The surface this nanobody covers is mostly loop, with exposed hydrophobic side chains set among serines and aspartates. It belongs to the molybdopterin synthase sulfur carrier subunit from Sphingomonadales. All structures and outcomes here come from computation, not from experiment.

Target sequence: MAIVDLVYFGHLREALGRDGERIDTPSHVLTIEDLLDWLAERGEPYHRLLADRGRVRAAVDRQHAGPDDSFFGAQEVALFPPPGAA

Starting nanobody: QVQLQESGGGLVQAGGSLRLSCTVSGRTSDSDYMGWFRQAAGKGREFVAAMSVDGDNTYHTDSVKGRFTISKDSAKNTMYLQMNSLKPEDTAVYYCAHINKELRSSGGRRYFNWGQGTQVTVSS

Here is the predicted structure of the unmutated complex.
Amino acid sequence: MAIVDLVYFGHLREALGRDGERIDTPSHVLTIEDLLDWLAERGEPYHRLLADRGRVRAAVDRQHAGPDDSFFGAQEVALFPPPGAA
Amino acid sequence: QVQLQESGGGLVQAGGSLRLSCTVSGRTSDSDYMGWFRQAAGKGREFVAAMSVDGDNTYHTDSVKGRFTISKDSAKNTMYLQMNSLKPEDTAVYYCAHINKELRSSGGRRYFNWGQGTQVTVSS
């Protein structure tokens, strides 16, 4: 797939120890859910932070994205906690 | 909603060629993407090639670069995948898909619409 900038916010940014990363996803990573699963396969802290869909929200080029949505052709995918999450 | 129908699959010997077609009905935006995906038996669906509806951007997965070419005929609302130098590992069900990039409805979501699939079998 195309290269995309991944950006982390809130406690995700703090716990991962990075603001973001540029990624080139495998051909089987098609949706936001696939992306979270792929990132979680890295192990901790990614698994703890990203495996539970209820604890992560996503935006694709600054538009809200659900778990079944594509990020194909995007310049940026943002991952952040839902409102009220620590 | 977009409706997609694939055709052109079949049995071909290694080294041969096929052209897949995807006819599109329903409304699309120029900023949407159309693409080809494939699923081999016992495996998950994977990306093969895509293009923007306006034709300005095209993408191919590394394993098909130089062998497969995505194109479209805007007058016929048809997208094609020209597959050359076919290999047994290209054997799969090929799906046409539409990816909505820019709807200004609530959410503005980017979602897949899938066709029914067409079988491509490459014999050695």

Numbering runs sequentially along each chain, not by an antibody scheme. Each round changes the template, meaning the best nanobody so far.

## Round 1: Two CDR3 glycines

Is Gly107Leu/Gly108Tyr worth pursuing? Gly107 has no steady contact, and Gly108 only grazes target Gln63.

Result: No, it is predicted to bind worse. No reliable pose emerges. Bulky side chains may crowd the target or restrict a loop that needs glycine's flexibility.

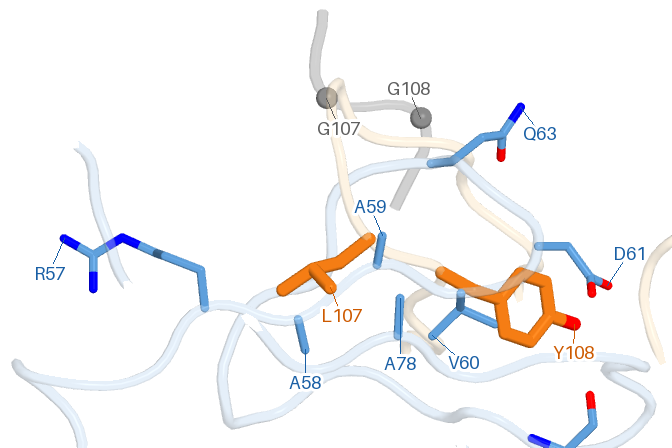
Gly107Leu/Gly108Tyr overlaid on the template's pose near target Val60, Asp61 and Gln63, with old side chains gray, new ones orange and target residues blue. These views use one predicted model apiece and draw its polar contacts as dashes; the text goes by what most predictions agree on, which may be fewer bonds.

## Round 2: Positions 59 and 109

What is the net effect of Tyr59Met/Arg109Asp? Tyr59, in CDR2, rests against target Phe72, while Arg109, in CDR3, forms a salt bridge with target Asp69.

Result: A net loss in predicted binding. The model cannot place this variant confidently. An aspartate would repel Asp69 and methionine lacks a ring, so either change could be responsible.

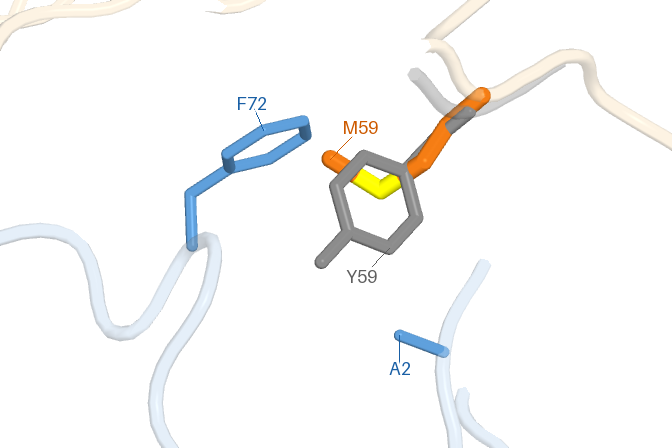
Tyr59Met beside target Ala2 and Phe72.

## Round 3: A pair of serines

Should we prioritize Tyr59Ser/Arg110Ser? Tyr59 touches target Phe72. In CDR3, Arg110 lies against target Val60, Ser70 and Ala74, forms a salt bridge with Asp61, and hydrogen-bonds to the backbone of Ser70 and Phe72.

Result: No, predicted binding falls sharply. The pose is uncertain, probably because serine is too short to replace either the ring or arginine's charged reach.

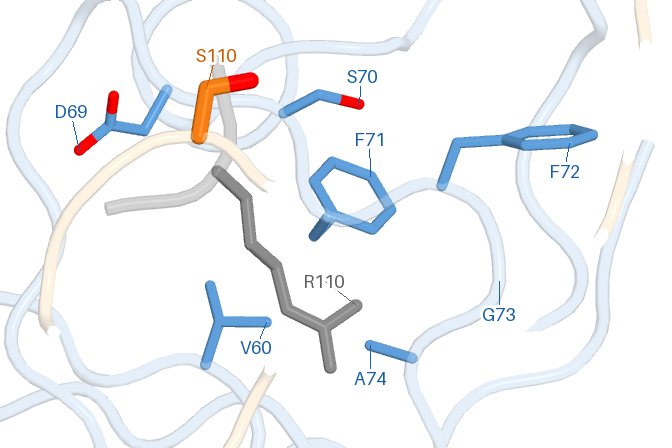
Arg110Ser with target Val60, Ser70, Phe72 and Ala74.

## Round 4: Leucine at 112

Is Phe112Leu worth pursuing? This CDR3 ring sits against target Leu30, Thr31 and Ser70.

Result: No, it is predicted to bind far worse. No dependable pose is found. Leucine is still hydrophobic, which suggests that the site needs the ring's size or flat shape.

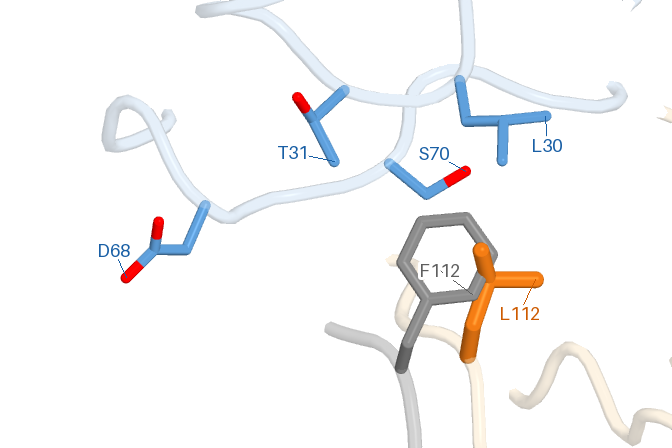
Phe112Leu among target Leu30, Thr31 and Ser70.

## Round 5: An acid in CDR1

What does Tyr33Asp do to binding? Tyr33 covers target Phe72 and Gly73.

Result: A net loss is predicted. The placement becomes unreliable, plausibly because a short, charged side chain makes a poor partner for a nonpolar ring.

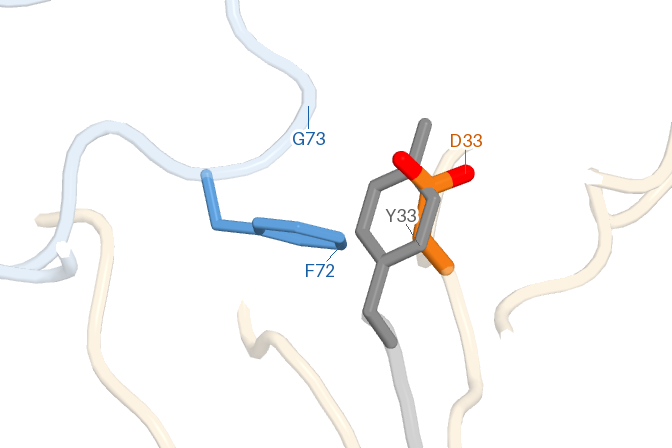
Tyr33Asp beside target Phe72 and Gly73.

## Round 6: Serine at 108

Should Gly108Ser be a priority? The glycine just brushes target Gln63.

Result: There is no particular reason, as predicted binding is about the same. Ser108 hydrogen-bonds to target Asp69, while the binder's Arg110 loses touch with target Ala74, so gain and loss may cancel. The template keeps its glycine.

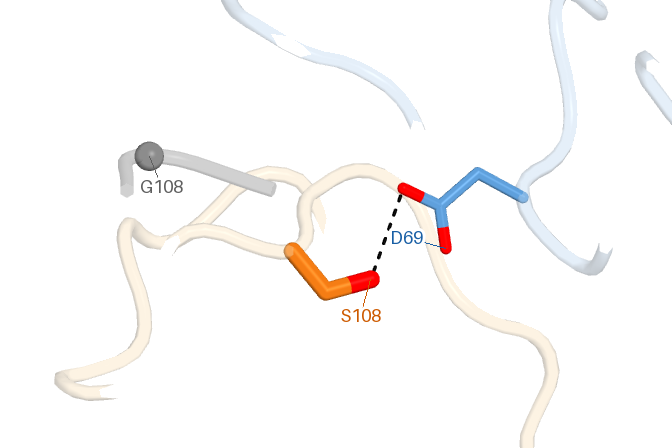
Gly108Ser near target Asp69, with the template overlaid on the variant's pose.

## Round 7: Glycine at 102

Is Glu102Gly worth pursuing? This CDR3 glutamate has no steady contact with the target.

Result: Yes, it is predicted to bind better, and it becomes the template. Gly102 makes no steady contact either, though the binder's framework Arg45 now meets target Leu30. The loop may settle differently, but the contacts give no clear explanation.

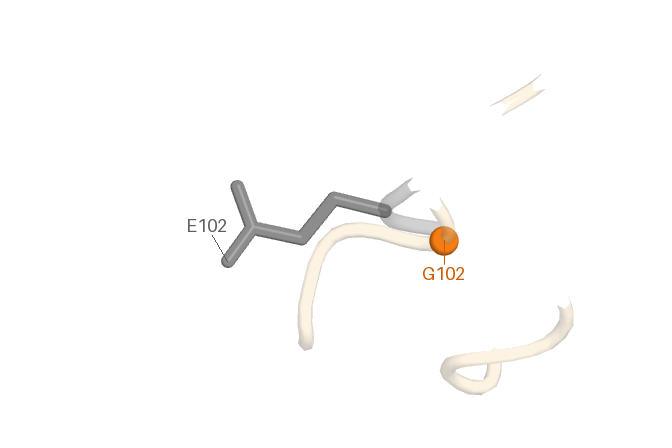
Glu102Gly, with no target residue close enough to draw.

## Round 8: Positions 59 and 99

What is the net effect of Tyr59Phe/Ile99Leu? Both Tyr59 and CDR3's Ile99 press against target Phe72.

Result: A large loss in predicted binding. No convincing pose remains. Removing a hydroxyl and moving a branch are modest changes, so the fit around Phe72 may be exacting, though neither is tested alone.

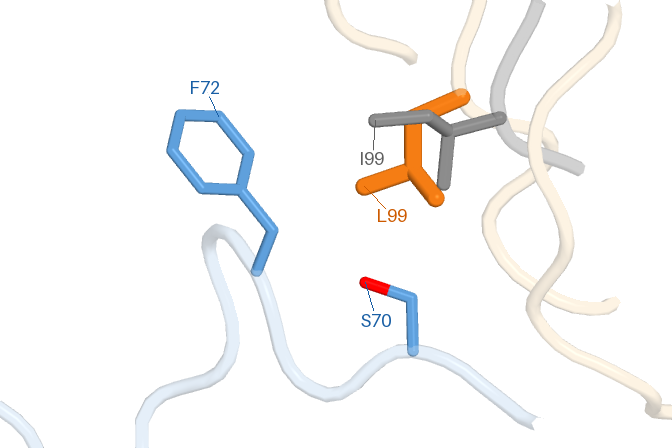
Ile99Leu near target Ser70 and Phe72.

## Round 9: Positions 33 and 104

Should we prioritize Tyr33Phe/Arg104Asn? Tyr33 lies over target Phe72 and Gly73, while CDR3's Arg104 has no lasting contact.

Result: Yes, predicted binding rises, and both changes enter the template. Phe33 keeps the same partners and Asn104 gains none. The hydroxyl at 33 appears dispensable, but the contacts do not reveal which change helps.

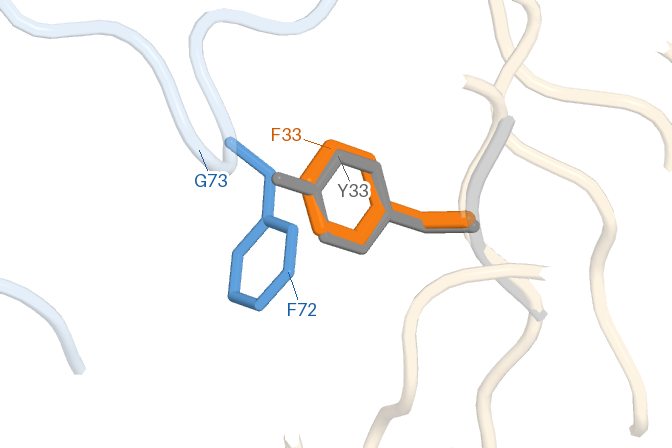
Tyr33Phe against target Phe72 and Gly73.

## Round 10: Positions 33 and 108

Is Phe33Leu/Gly108Lys worth pursuing? Phe33 covers target Phe72 and Gly73, and Gly108 skims target Gln63.

Result: No, it is expected to bind far worse. The model finds no trustworthy pose. Position 33 may need a ring, lysine may be too large for 108, or both.

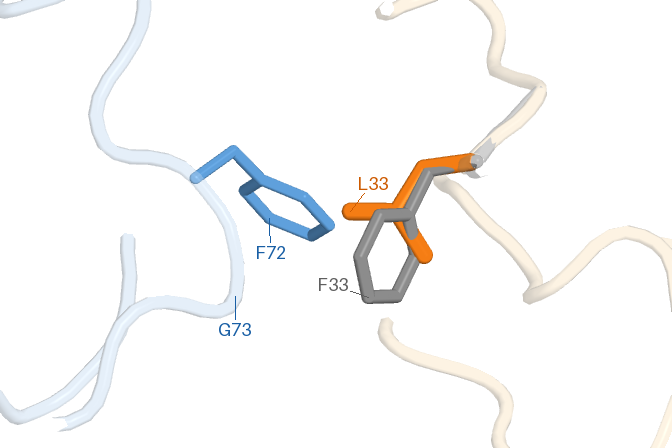
Phe33Leu overlaid on the template's pose beside target Phe72 and Gly73.

## Round 11: Neighboring CDR3 rings

How does Tyr111Asn/Phe112His affect binding? Tyr111 hardly touches target Asp69, whereas Phe112 nestles against target Leu30, Thr31 and Ser70.

Result: A large net loss is predicted. The pose is unresolved. Histidine's smaller, more polar ring may suit Leu30 poorly, though Asn111 could also contribute.

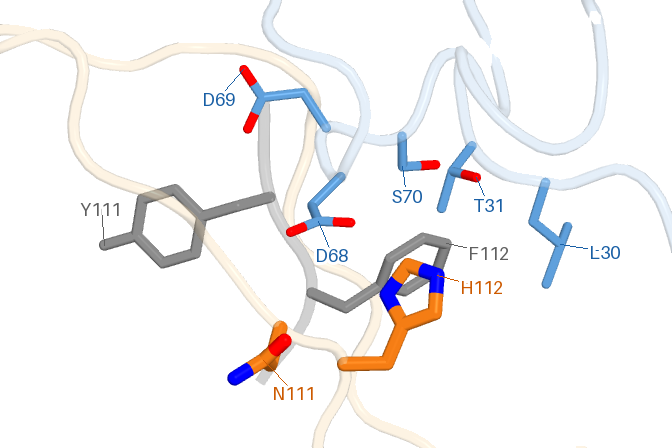
Tyr111Asn/Phe112His near target Leu30, Thr31, Asp69 and Ser70.

## Round 12: The adjacent arginines

Should Arg109Lys/Arg110Tyr be a priority? Arg109 pairs with target Asp69. Arg110 pairs with target Asp61 and, in this template, also touches target Phe71 alongside its earlier partners.

Result: No, predicted binding drops steeply. The variant has no clear placement. Lysine keeps the charge at 109, but tyrosine cannot form a salt bridge, making 110 the likelier cause.

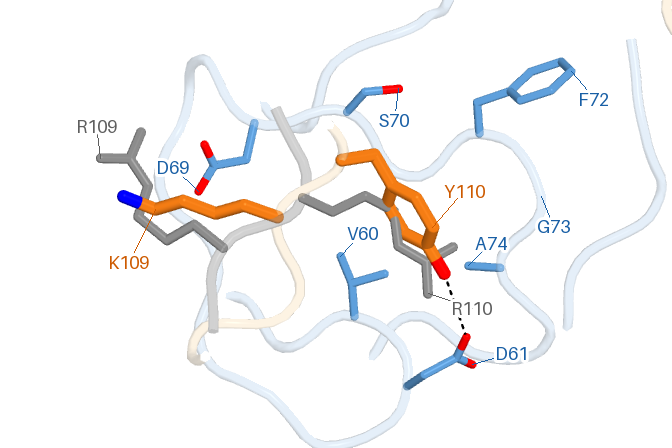
Arg109Lys/Arg110Tyr with target Val60, Asp61, Asp69 and Ser70.

## Round 13: Threonine at 111

Is Tyr111Thr worth pursuing? The tyrosine makes only glancing contact with target Asp69.

Result: Not for binding, which is predicted to stay about the same, so the template stands. Thr111 also grazes Asp69, and the binder's Arg110 slips off target Ala74. The ring at 111 seems unnecessary, pointing toward histidine as the problem in round 11.

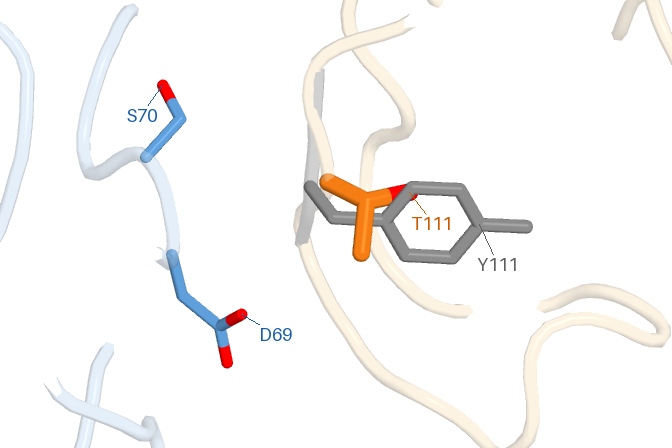
Tyr111Thr near target Asp69 and Ser70.

## Round 14: Positions 107 and 110

What is the net effect of Gly107Asn/Arg110Ser? Gly107 has no steady partner, while Arg110 reaches from target Ser70 and Phe72 across to Val60 and Asp61.

Result: A net loss in predicted binding. Ser110 retains only the backbone hydrogen bond with target Ser70. Asn107 brushes target Gln63, and the binder's Lys101 now bonds to the backbone of target Phe72. These additions apparently cannot replace arginine's salt bridge and packing.

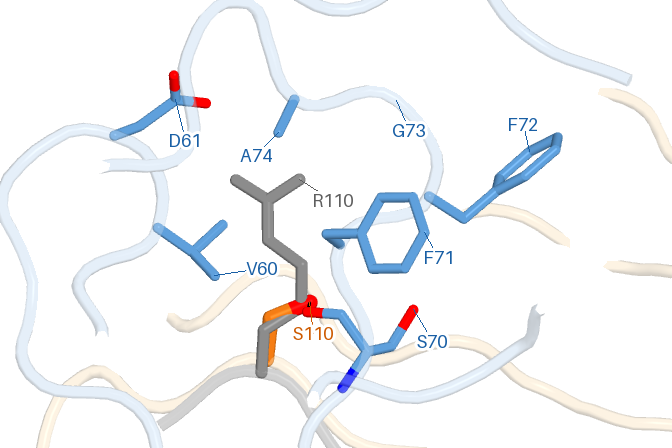
Arg110Ser with target Val60, Asp61, Ser70 and Phe72.

## Round 15: Positions 30 and 112

Should we prioritize Asp30Ser/Phe112Tyr? The binder's Asp30, in CDR1, has no steady contact, and Phe112 leans on target Leu30, Thr31 and Ser70.

Result: Yes, predicted binding rises, and this becomes the template. Tyr112 preserves the packing and adds hydrogen bonds to target Ser70 and the backbone of target Leu30. The binder's Arg109 loses its packing against target Asp69 but keeps the salt bridge. Ser30 makes no steady contact, so the new hydroxyl at 112 is the likelier source of the gain, though it is not tested alone.

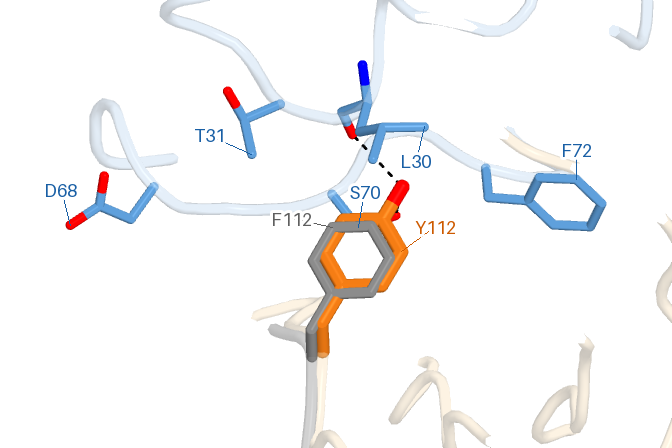
Phe112Tyr among target Leu30, Thr31 and Ser70.

## Round 16: Positions 33 and 99

Is Phe33Pro/Ile99Leu worth pursuing? Both original residues contact target Phe72, and Phe33 also covers target Gly73.

Result: No, it is predicted to bind far worse. No credible pose emerges. Proline removes the aromatic ring and constrains the backbone, while Leu99, also present in round 8, may fit poorly.

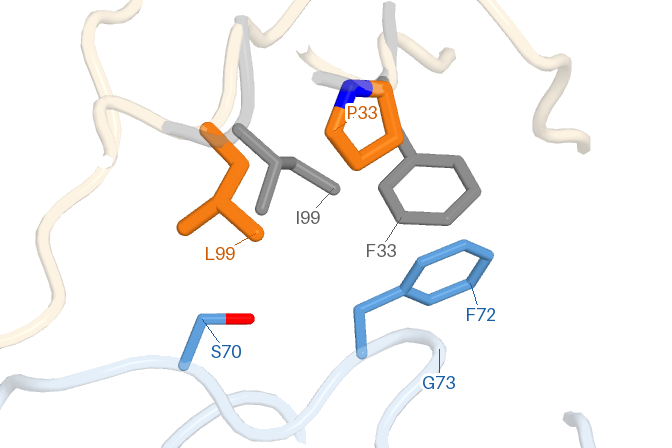
Phe33Pro/Ile99Leu overlaid on the template's pose near target Ser70, Phe72 and Gly73.

## What this target wants

The best design is the round 15 template, carrying Asp30Ser/Tyr33Phe/Glu102Gly/Arg104Asn/Phe112Tyr. It has a confidently modelled interface and is predicted to bind far better than the starting nanobody.

Final sequence: QVQLQESGGGLVQAGGSLRLSCTVSGRTSSSDFMGWFRQAAGKGREFVAAMSVDGDNTYHTDSVKGRFTISKDSAKNTMYLQMNSLKPEDTAVYYCAHINKGLNSSGGRRYYNWGQGTQVTVSS

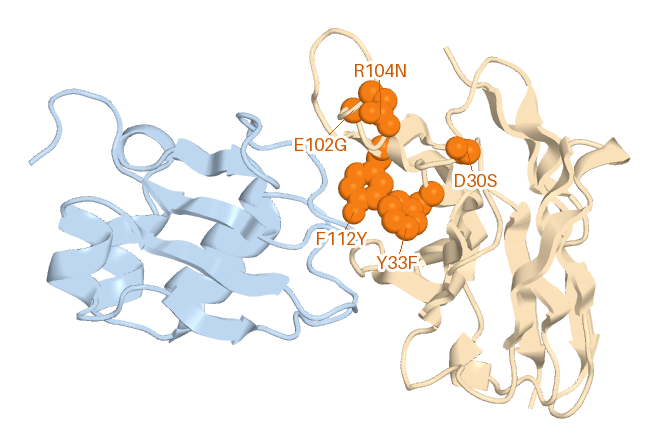
The final complex, with the target pale blue, the binder pale orange and side chains that differ from the start as orange spheres.

The predictions favor surrounding target Phe72 with the binder's Phe33, Phe47, Ala50, Tyr59 and Ile99, keeping an aromatic ring at 33. At 112 they favor a large ring, with tyrosine offering both packing and hydrogen bonds around target Leu30 and Ser70. Arginines at 109 and 110 complement target Asp69 and Asp61, with stronger evidence for 110. The binder's framework contributes too, though it goes untested: Phe37 and Arg45 meet target Leu30, while Glu46 and Phe47 hold target Ser27.

Binder position 111 tolerates threonine, and 108 tolerates serine. The predictions argue against an acid at 33 or leucine at 112. On evidence from paired changes only, they also discourage replacing Tyr59, Ile99 or either of those arginines, and adding bulk at 107 and 108.